An arginine on an exposed β-strand, with an aspartate close by, marks the binding site on UPF0102 protein ARMA_2706 from Chloroflexota. A 93-residue minibinder pairs with this strand and reaches across to a neighbouring stretch of helix and loop.

Target sequence: MRRAHLAEIGERLACDHLRAHGYDILARNWRCRQGELDIVARDADGYAFVEVKTRRGRTFGAPEEAFTPRKAARVRAAAHAWLAEHLGDQPVDWRIDLVAVELDARNVLKRITLYRFVEV

Starting binder sequence: MTERDRAANLAVHREFKAEAERRGWQLDPEPRFFTYEDGVERVRLTIIHPHRDANGYPHYLVYGATVPADDADLLRETMRRAVRRYRRDAPRR

The predicted pose of the binder on its target:
């Protein structure tokens, strides 16, 4: 219950933050056989597959702690599936971004960080 | 990574740190070195753009490069792209 609610809050805040930075949100919580994509978006640099990490507390881990090569591979596989389904064989620029959301004990936003072009 | 690789990566960091100082943007003062479960050591350089909204909440926009630590040329190339994107996107106020 609490983890699902926390994730919901974090994703909403992430979407608001992305829109404020010129992203157009195309899909949320998209699932396929290969995995799941938290947010599918697009901006001036192409398609962005945005992973959201939400925590309550004083510290938030570095992207390398939350976004390992194994996790990145699963996200890439899901991203390829999304691209094939919606765009076919069109060659497009795409990337993985990460939004780190830190909430206080009352679930109020303390800090939000957008990492663009995350590669591992 | 070898001592030569480390020196090469540190040279790349110094190059971009000098540029950051000249142009007034923030680069993490130290490169980060770490290894994931695949056993491949990596180096990361990070550009940080702190911002506060109208309510004073901190927001951060981060660009950078994470590459294998044995490929300083790739680090430099990837960082050049990151800086170009940062300079295009950074608020001018």
């Amino acid at each position: 219950m609490r983890r699902a609610h926390l994730a919901e809050i974090g994703e909403r805040l992430a979407c608001d933050h992305l829109r404020a930075h010129g992203y157009d949100i195309l899909a949320r919580n998209w699932r396929c056989r290969q995995g799941e994509l938290d947010i599918v978006a697009r901006d001036a640099d192409g398609y962005a597959f945005v992973e959201v990490k939400t925590r309550r507390g004083r510290t938030f881990g570095a992207p390398e702690e939350a976004f390992t090569p194994r996790k990145a591979a699963r996200v890439r596989a899901a991203a390829h599936a999304w691209l094939a389904e919606h765009l076919g064989d069109q060659p497009v620029d795409w990337r993985i971004d990460l939004v780190a959301v830190e909430l206080d004990a009352r679930n109020v936003l303390k800090r939000i960080t957008l990492y663009r072009f995350v590669e591992v | 990574m070898t001592e030569r690789d480390r020196a090469a990566n540190l040279a790349v960091h110094r190059e971009f740190k000098a540029e950051a100082e000249r142009r007034g943007w923030q680069l993490d003062p130290e490169p980060r070195f770490f290894t994931y479960e695949d056993g491949v050591e990596r180096v990361r350089l990070t550009i940080i753009h702190p911002h506060r909204d109208a309510n004073g909440y901190p927001h951060y926009l981060v660009y950078g490069a994470t590459v294998p630590a044995d490929d300083a040329d790739l680090l430099r190339e990837t960082m050049r792209r990151a800086v170009r994107r940062y300079r295009r996107d950074a608020p001018r106020r």

All structures and binding outcomes here are predicted, and none is measured. Each mutant is built on and compared with the working design, the best binder so far, which is initially the starting sequence. Mutations are always in the binder.

The F34Y/Y63Q mutant is predicted to bind far less avidly than the working design. Beforehand, F34 in strand 1 rests against target E64, and Y63 in strand 3 packs and hydrogen-bonds with target R116. The mutant cannot be placed reliably, so its contacts are unknown.

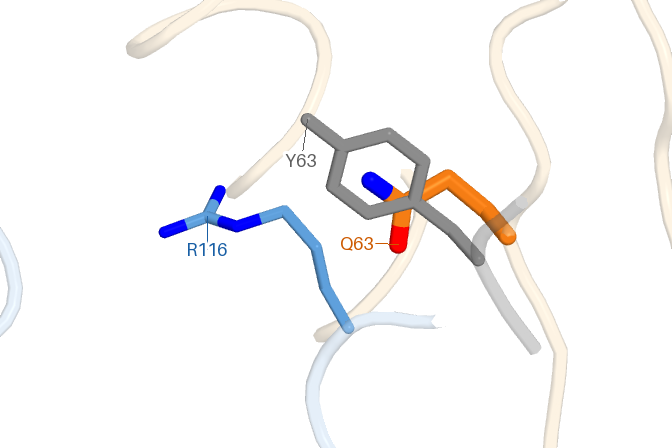
Y63Q is laid onto the earlier design's pose near target R116, with the old side chain gray, the new one orange and the target blue. The close-ups each come from a single predicted structure, whose polar contacts are dashed; a bond that most other predictions lack is treated as absent in the text.

Relative to the working design, V62L/R88V is expected to bind much worse. V62 in strand 3 pairs with the backbone of target L114 and R116, while R88 in helix 2 forms a salt bridge with target D45. Valine cannot supply that bridge, but without a dependable model the cause remains open.

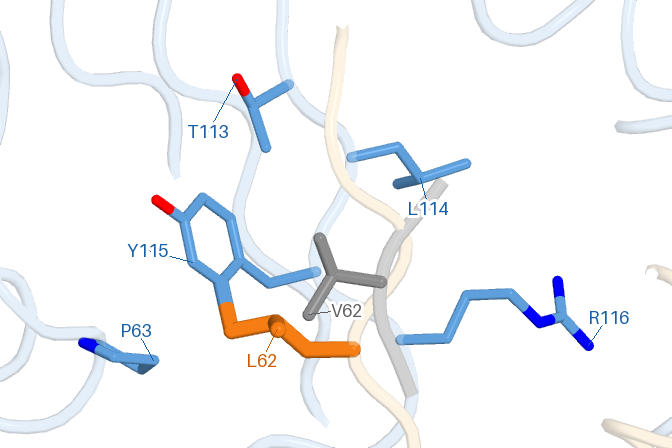
V62L is shown with target P63 and T113 through R116.

With E37L/R88E, predicted binding falls sharply, and no clear binding mode emerges. E37 in strand 1 originally hydrogen-bonds to the backbone of target R70, which a leucine side chain cannot do. Glutamate at binder position 88 may also repel target D45.

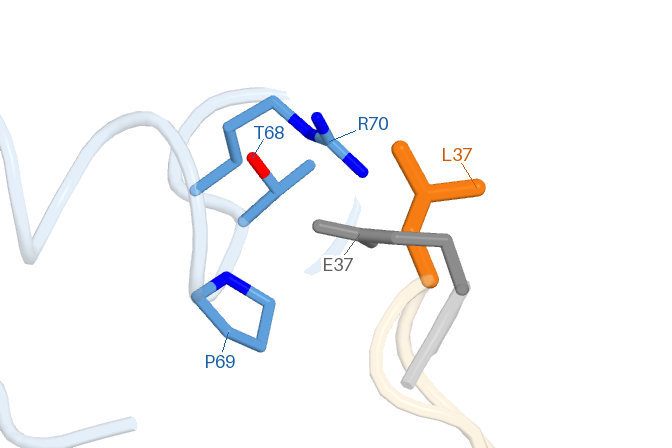
E37L is laid onto the earlier design's pose near target T68, P69 and R70.

The R32Y/R85L mutant is expected to bind far more weakly. It removes a strand 1 salt bridge to target E64 and replaces the helix 2 arginine lying against target F117. Where the new side chains settle is uncertain.

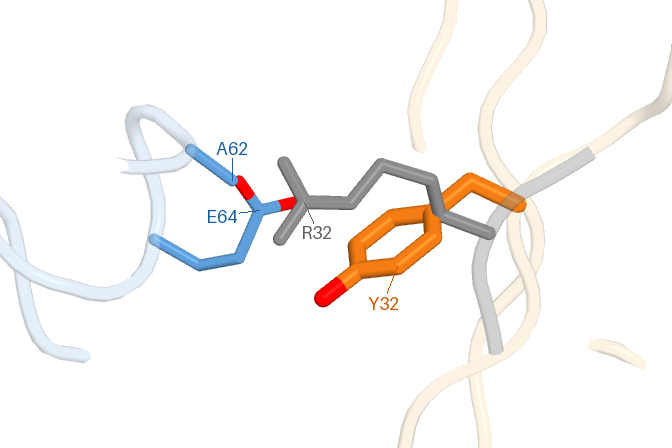
R32Y is shown with target A62 and E64.

Compared with the working design, T46N/H59A is predicted to bind much better, and both mutations are carried forward. Binder position 46 in strand 2 has no stable target contact before or after. Loop residue H59 hydrogen-bonds to target H17 and presses against it and I112, whereas alanine only grazes them; binder Y57 gains contact with target V108. The smaller residue may let the loop settle, although the contacts do not explain so large a gain.

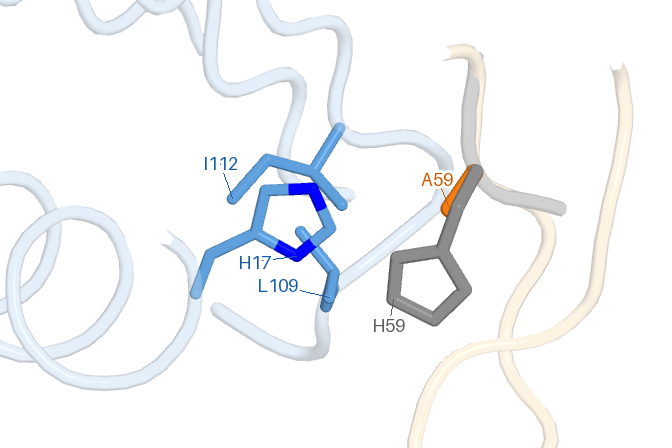
H59A is shown with target H17, L109 and I112.

With Y57I/T78K, modelled binding improves, and this mutant becomes the working design. In the loop, isoleucine keeps the tyrosine's contact with target L109 and exchanges V108 for K110. In helix 2, lysine forms a salt bridge with target E119 where threonine had no lasting partner. This added charge pair plausibly contributes.

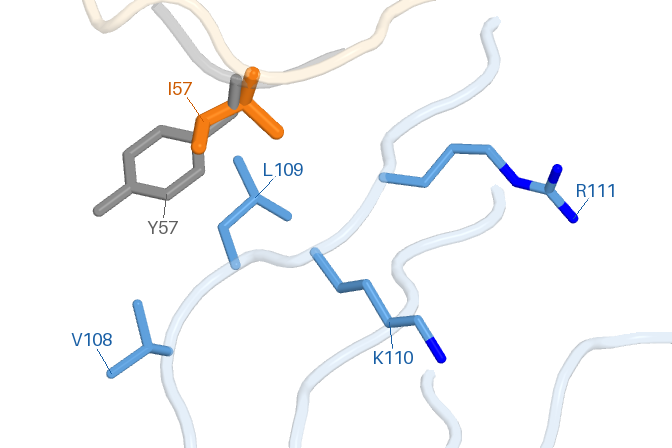
Y57I is shown with target V108, L109, K110 and R111.

The V40D/Y60D mutant is predicted to bind more avidly and is carried forward. D40 in strand 2 brushes target P69, where valine made no stable contact. Loop residue D60 keeps a backbone hydrogen bond to target L114 but loses the one to I112, along with the tyrosine's packing against R111 and T113. Gains elsewhere may compensate: binder E37 forms a salt bridge with target R70, and binder F34 and I57 reach target A62 and R111, respectively.

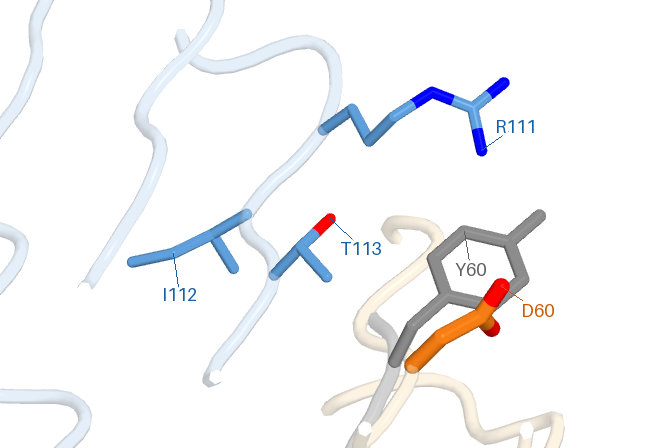
Y60D is shown with target R111, I112 and T113.

Relative to the working design, N46H/Y63D is expected to bind far worse. N46, which by now hydrogen-bonds to target E64, gives way to a histidine bonded to the backbone of target R116 and F117. D63 forms a salt bridge with target R116, but binder F34 and Y36 lose contacts with target E65. The new charge pair apparently cannot offset the missing ring and the loosened strand 1.

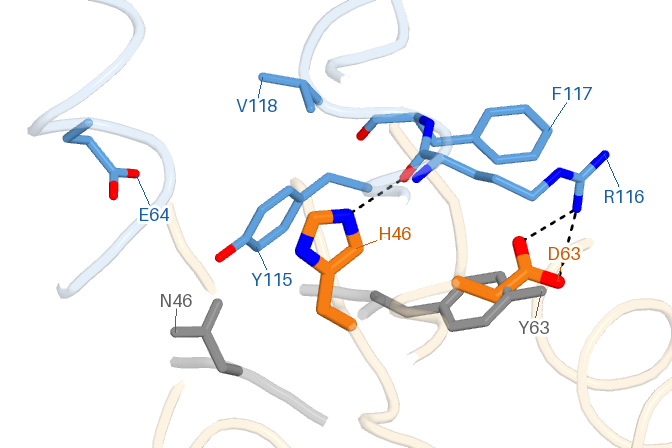
Y63D and N46H are shown with target E64 and Y115 through V118.

For Y36I/T66Y, computed binding drops steeply. Y36 in strand 1 lies across target E65, T68 and P69 and hydrogen-bonds to the E65 backbone; isoleucine retains only P69. Y66 in strand 3 engages target E64 and V120, while binder R32, F34 and N46 lose their hold on E64, suggesting that the new ring displaces them.

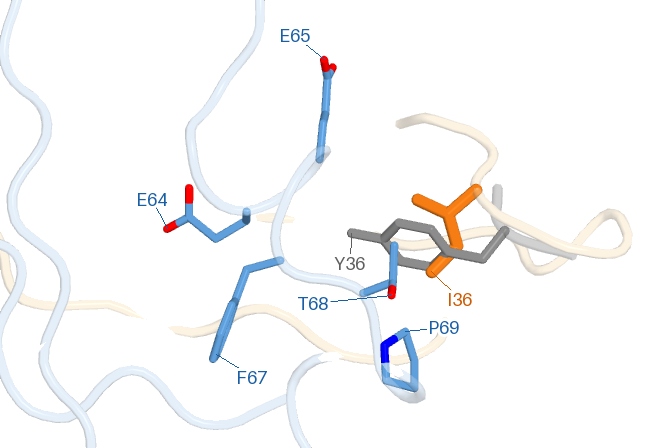
Y36I is shown with target E64, E65, F67, T68 and P69.

The L61Q/R85Y mutant is predicted to bind less avidly. Q61 in strand 3 still meets target L114, though a polar amide presumably suits that leucine less well. Y85 keeps target F117 and adds D45, but the salt bridges from binder positions 78 and 85 to target E119 both disappear.

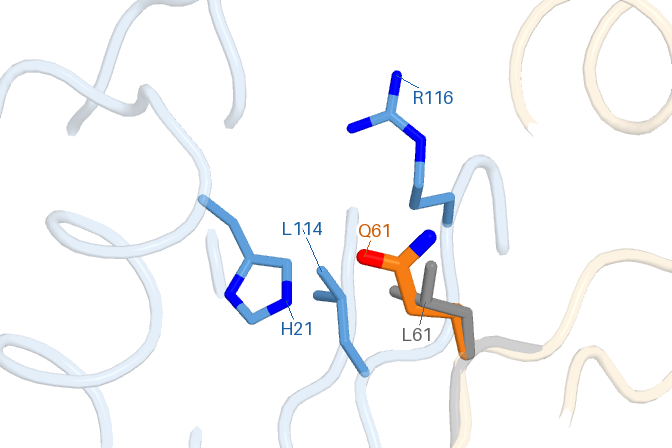
L61Q is shown with target H21, L114 and R116.

Against the working design, F34Y/A54S is expected to bind about the same and is not retained. Y34 trades contact with target A62 for a hydrogen bond to E64, and binder loop position 54 stays off the interface. This tolerance points to Y63Q as the likelier liability in the first mutant, although the backgrounds differ.

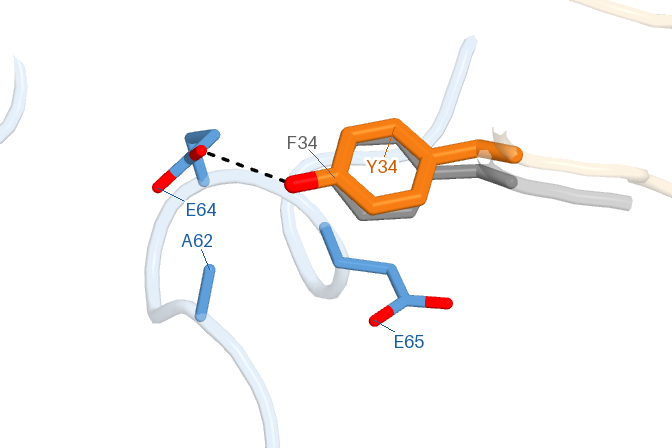
F34Y is shown with target A62, E64 and E65.

With R42E/D89N, predicted binding gets much worse. R42 in strand 2 leans on target P69, a contact glutamate does not maintain. In helix 2, N89 replaces a like-charge approach to target D45 with a hydrogen bond but forfeits the salt bridge to target R116. The losses seem to outweigh any relief of repulsion.

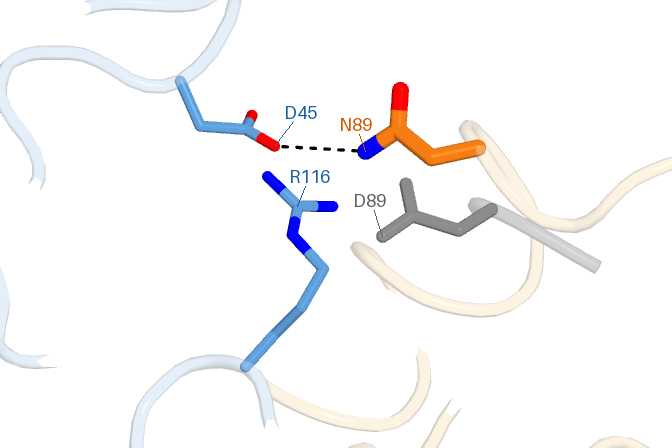
D89N is shown with target D45 and R116.

The H51S/L61M mutant is expected to bind about as well as the working design, which stays unchanged. Loop residue H51 only skims target H21, so serine gives up little. M61 packs against target R116 instead of L114, suggesting that another hydrophobic side chain can serve here.

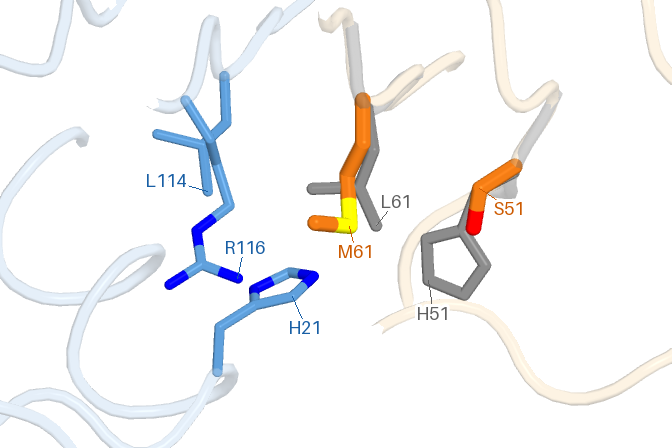
L61M and H51S are shown with target H21, L114 and R116.

Relative to the working design, R44M/L61P is predicted to bind much worse. M44 in strand 2 preserves packing against target E64, but P61 scarcely reaches target L114. Proline lacks a backbone NH and may distort the pairing strand, although the lost arginine charge could also matter.

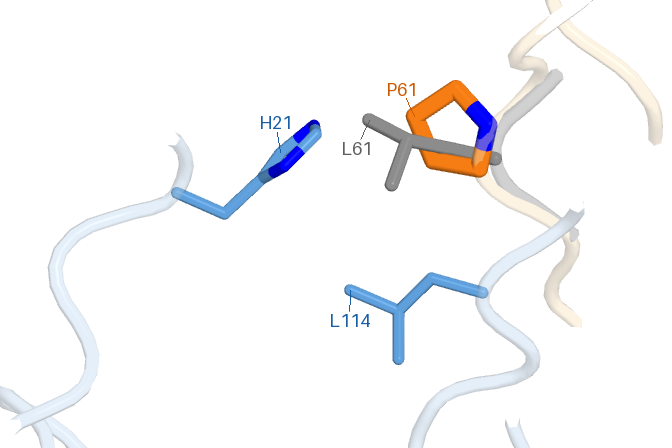
L61P is shown with target H21 and L114.

For R32K/Y63E, modelled binding weakens. Lysine keeps the charge of R32 but not its salt bridge to target E64. E63 pairs with target R116, while binder R85 loses its bridge to target E119 and sits near the like-charged R116. As with Y63D, an acid appears to be no clear substitute for the ring.

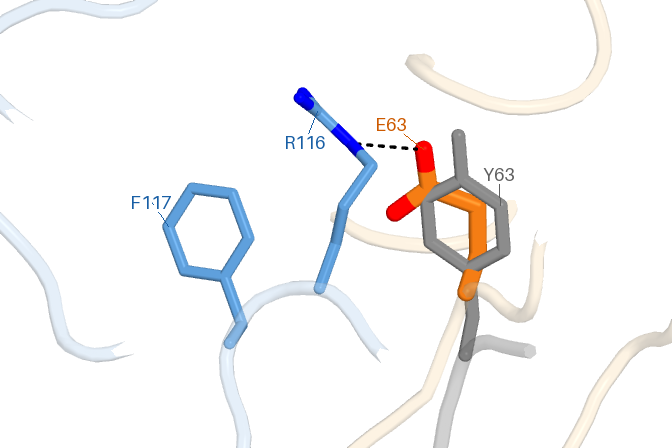
Y63E is shown with target R116 and F117.

The K78F/R85I mutant is expected to bind less tightly. F78 contacts target V120 and I85 still meets target F117, but both salt bridges to target E119 are gone. Hydrophobic packing seems not to replace them.

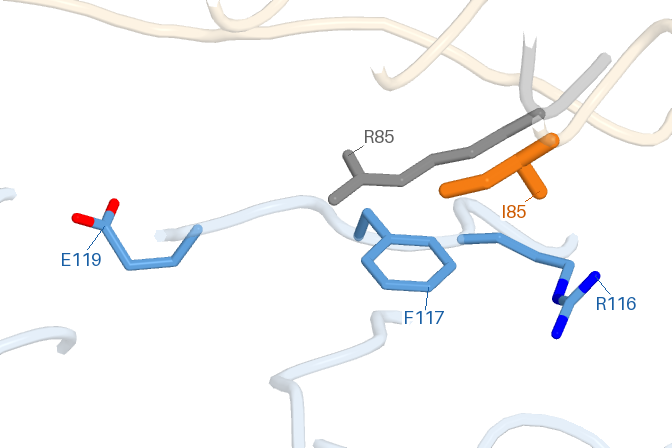
R85I is shown with target R116, F117 and E119.

Compared with the working design, R42K/R81I is predicted to bind worse. Lysine only grazes target P69, where arginine packed, and I81 loses a marginal contact with target E119. Binder Y36 also releases target E65, as it does with R42E/D89N, so R42 may help position that tyrosine.

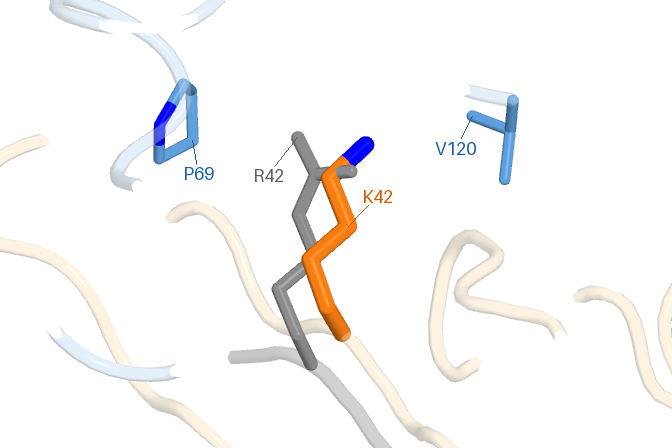
R42K is shown with target P69 and V120.

The best design overall carries V40D, T46N, Y57I, H59A, Y60D and T78K, and is predicted to bind far better than the start.

Final binder sequence: MTERDRAANLAVHREFKAEAERRGWQLDPEPRFFTYEDGDERVRLNIIHPHRDANGIPADLVYGATVPADDADLLREKMRRAVRRYRRDAPRR

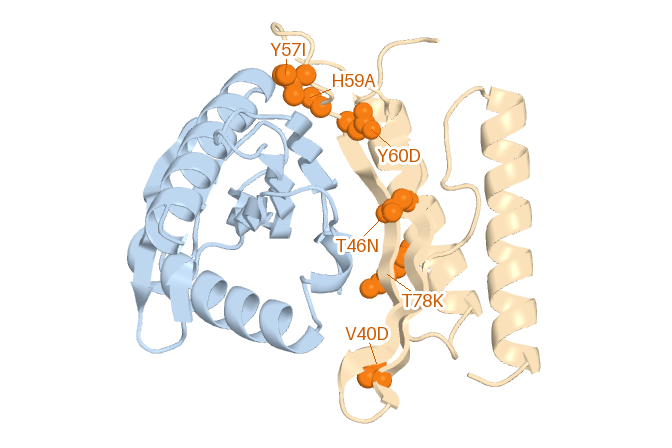
The final complex shows the target in pale blue and the binder in pale orange, with side chains that differ from the start as orange spheres.

Because the mutations come in pairs, preferences at single positions are inferences. The predictions favor a binder that pairs its backbone, through P58, D60 and V62, with target I112, L114 and R116. Along this segment they favor isoleucine at 57, a small residue at 59, leucine or methionine at 61, and tyrosine at 63 against target R116. Helix 2 does best with complementary charges: K78 and R85 for target E119, R88 for target D45, and D89 for target R116.

Across target E64 through R70, the predictions favor binder arginines at 32, 42 and 44, aromatic rings at 34 and 36, glutamate at 37 and asparagine at 46. They disfavor proline or glutamine at 61, loss of the ring at 36 or 63, added bulk at 66, and exchanging the helix 2 salt bridges for hydrophobic contacts.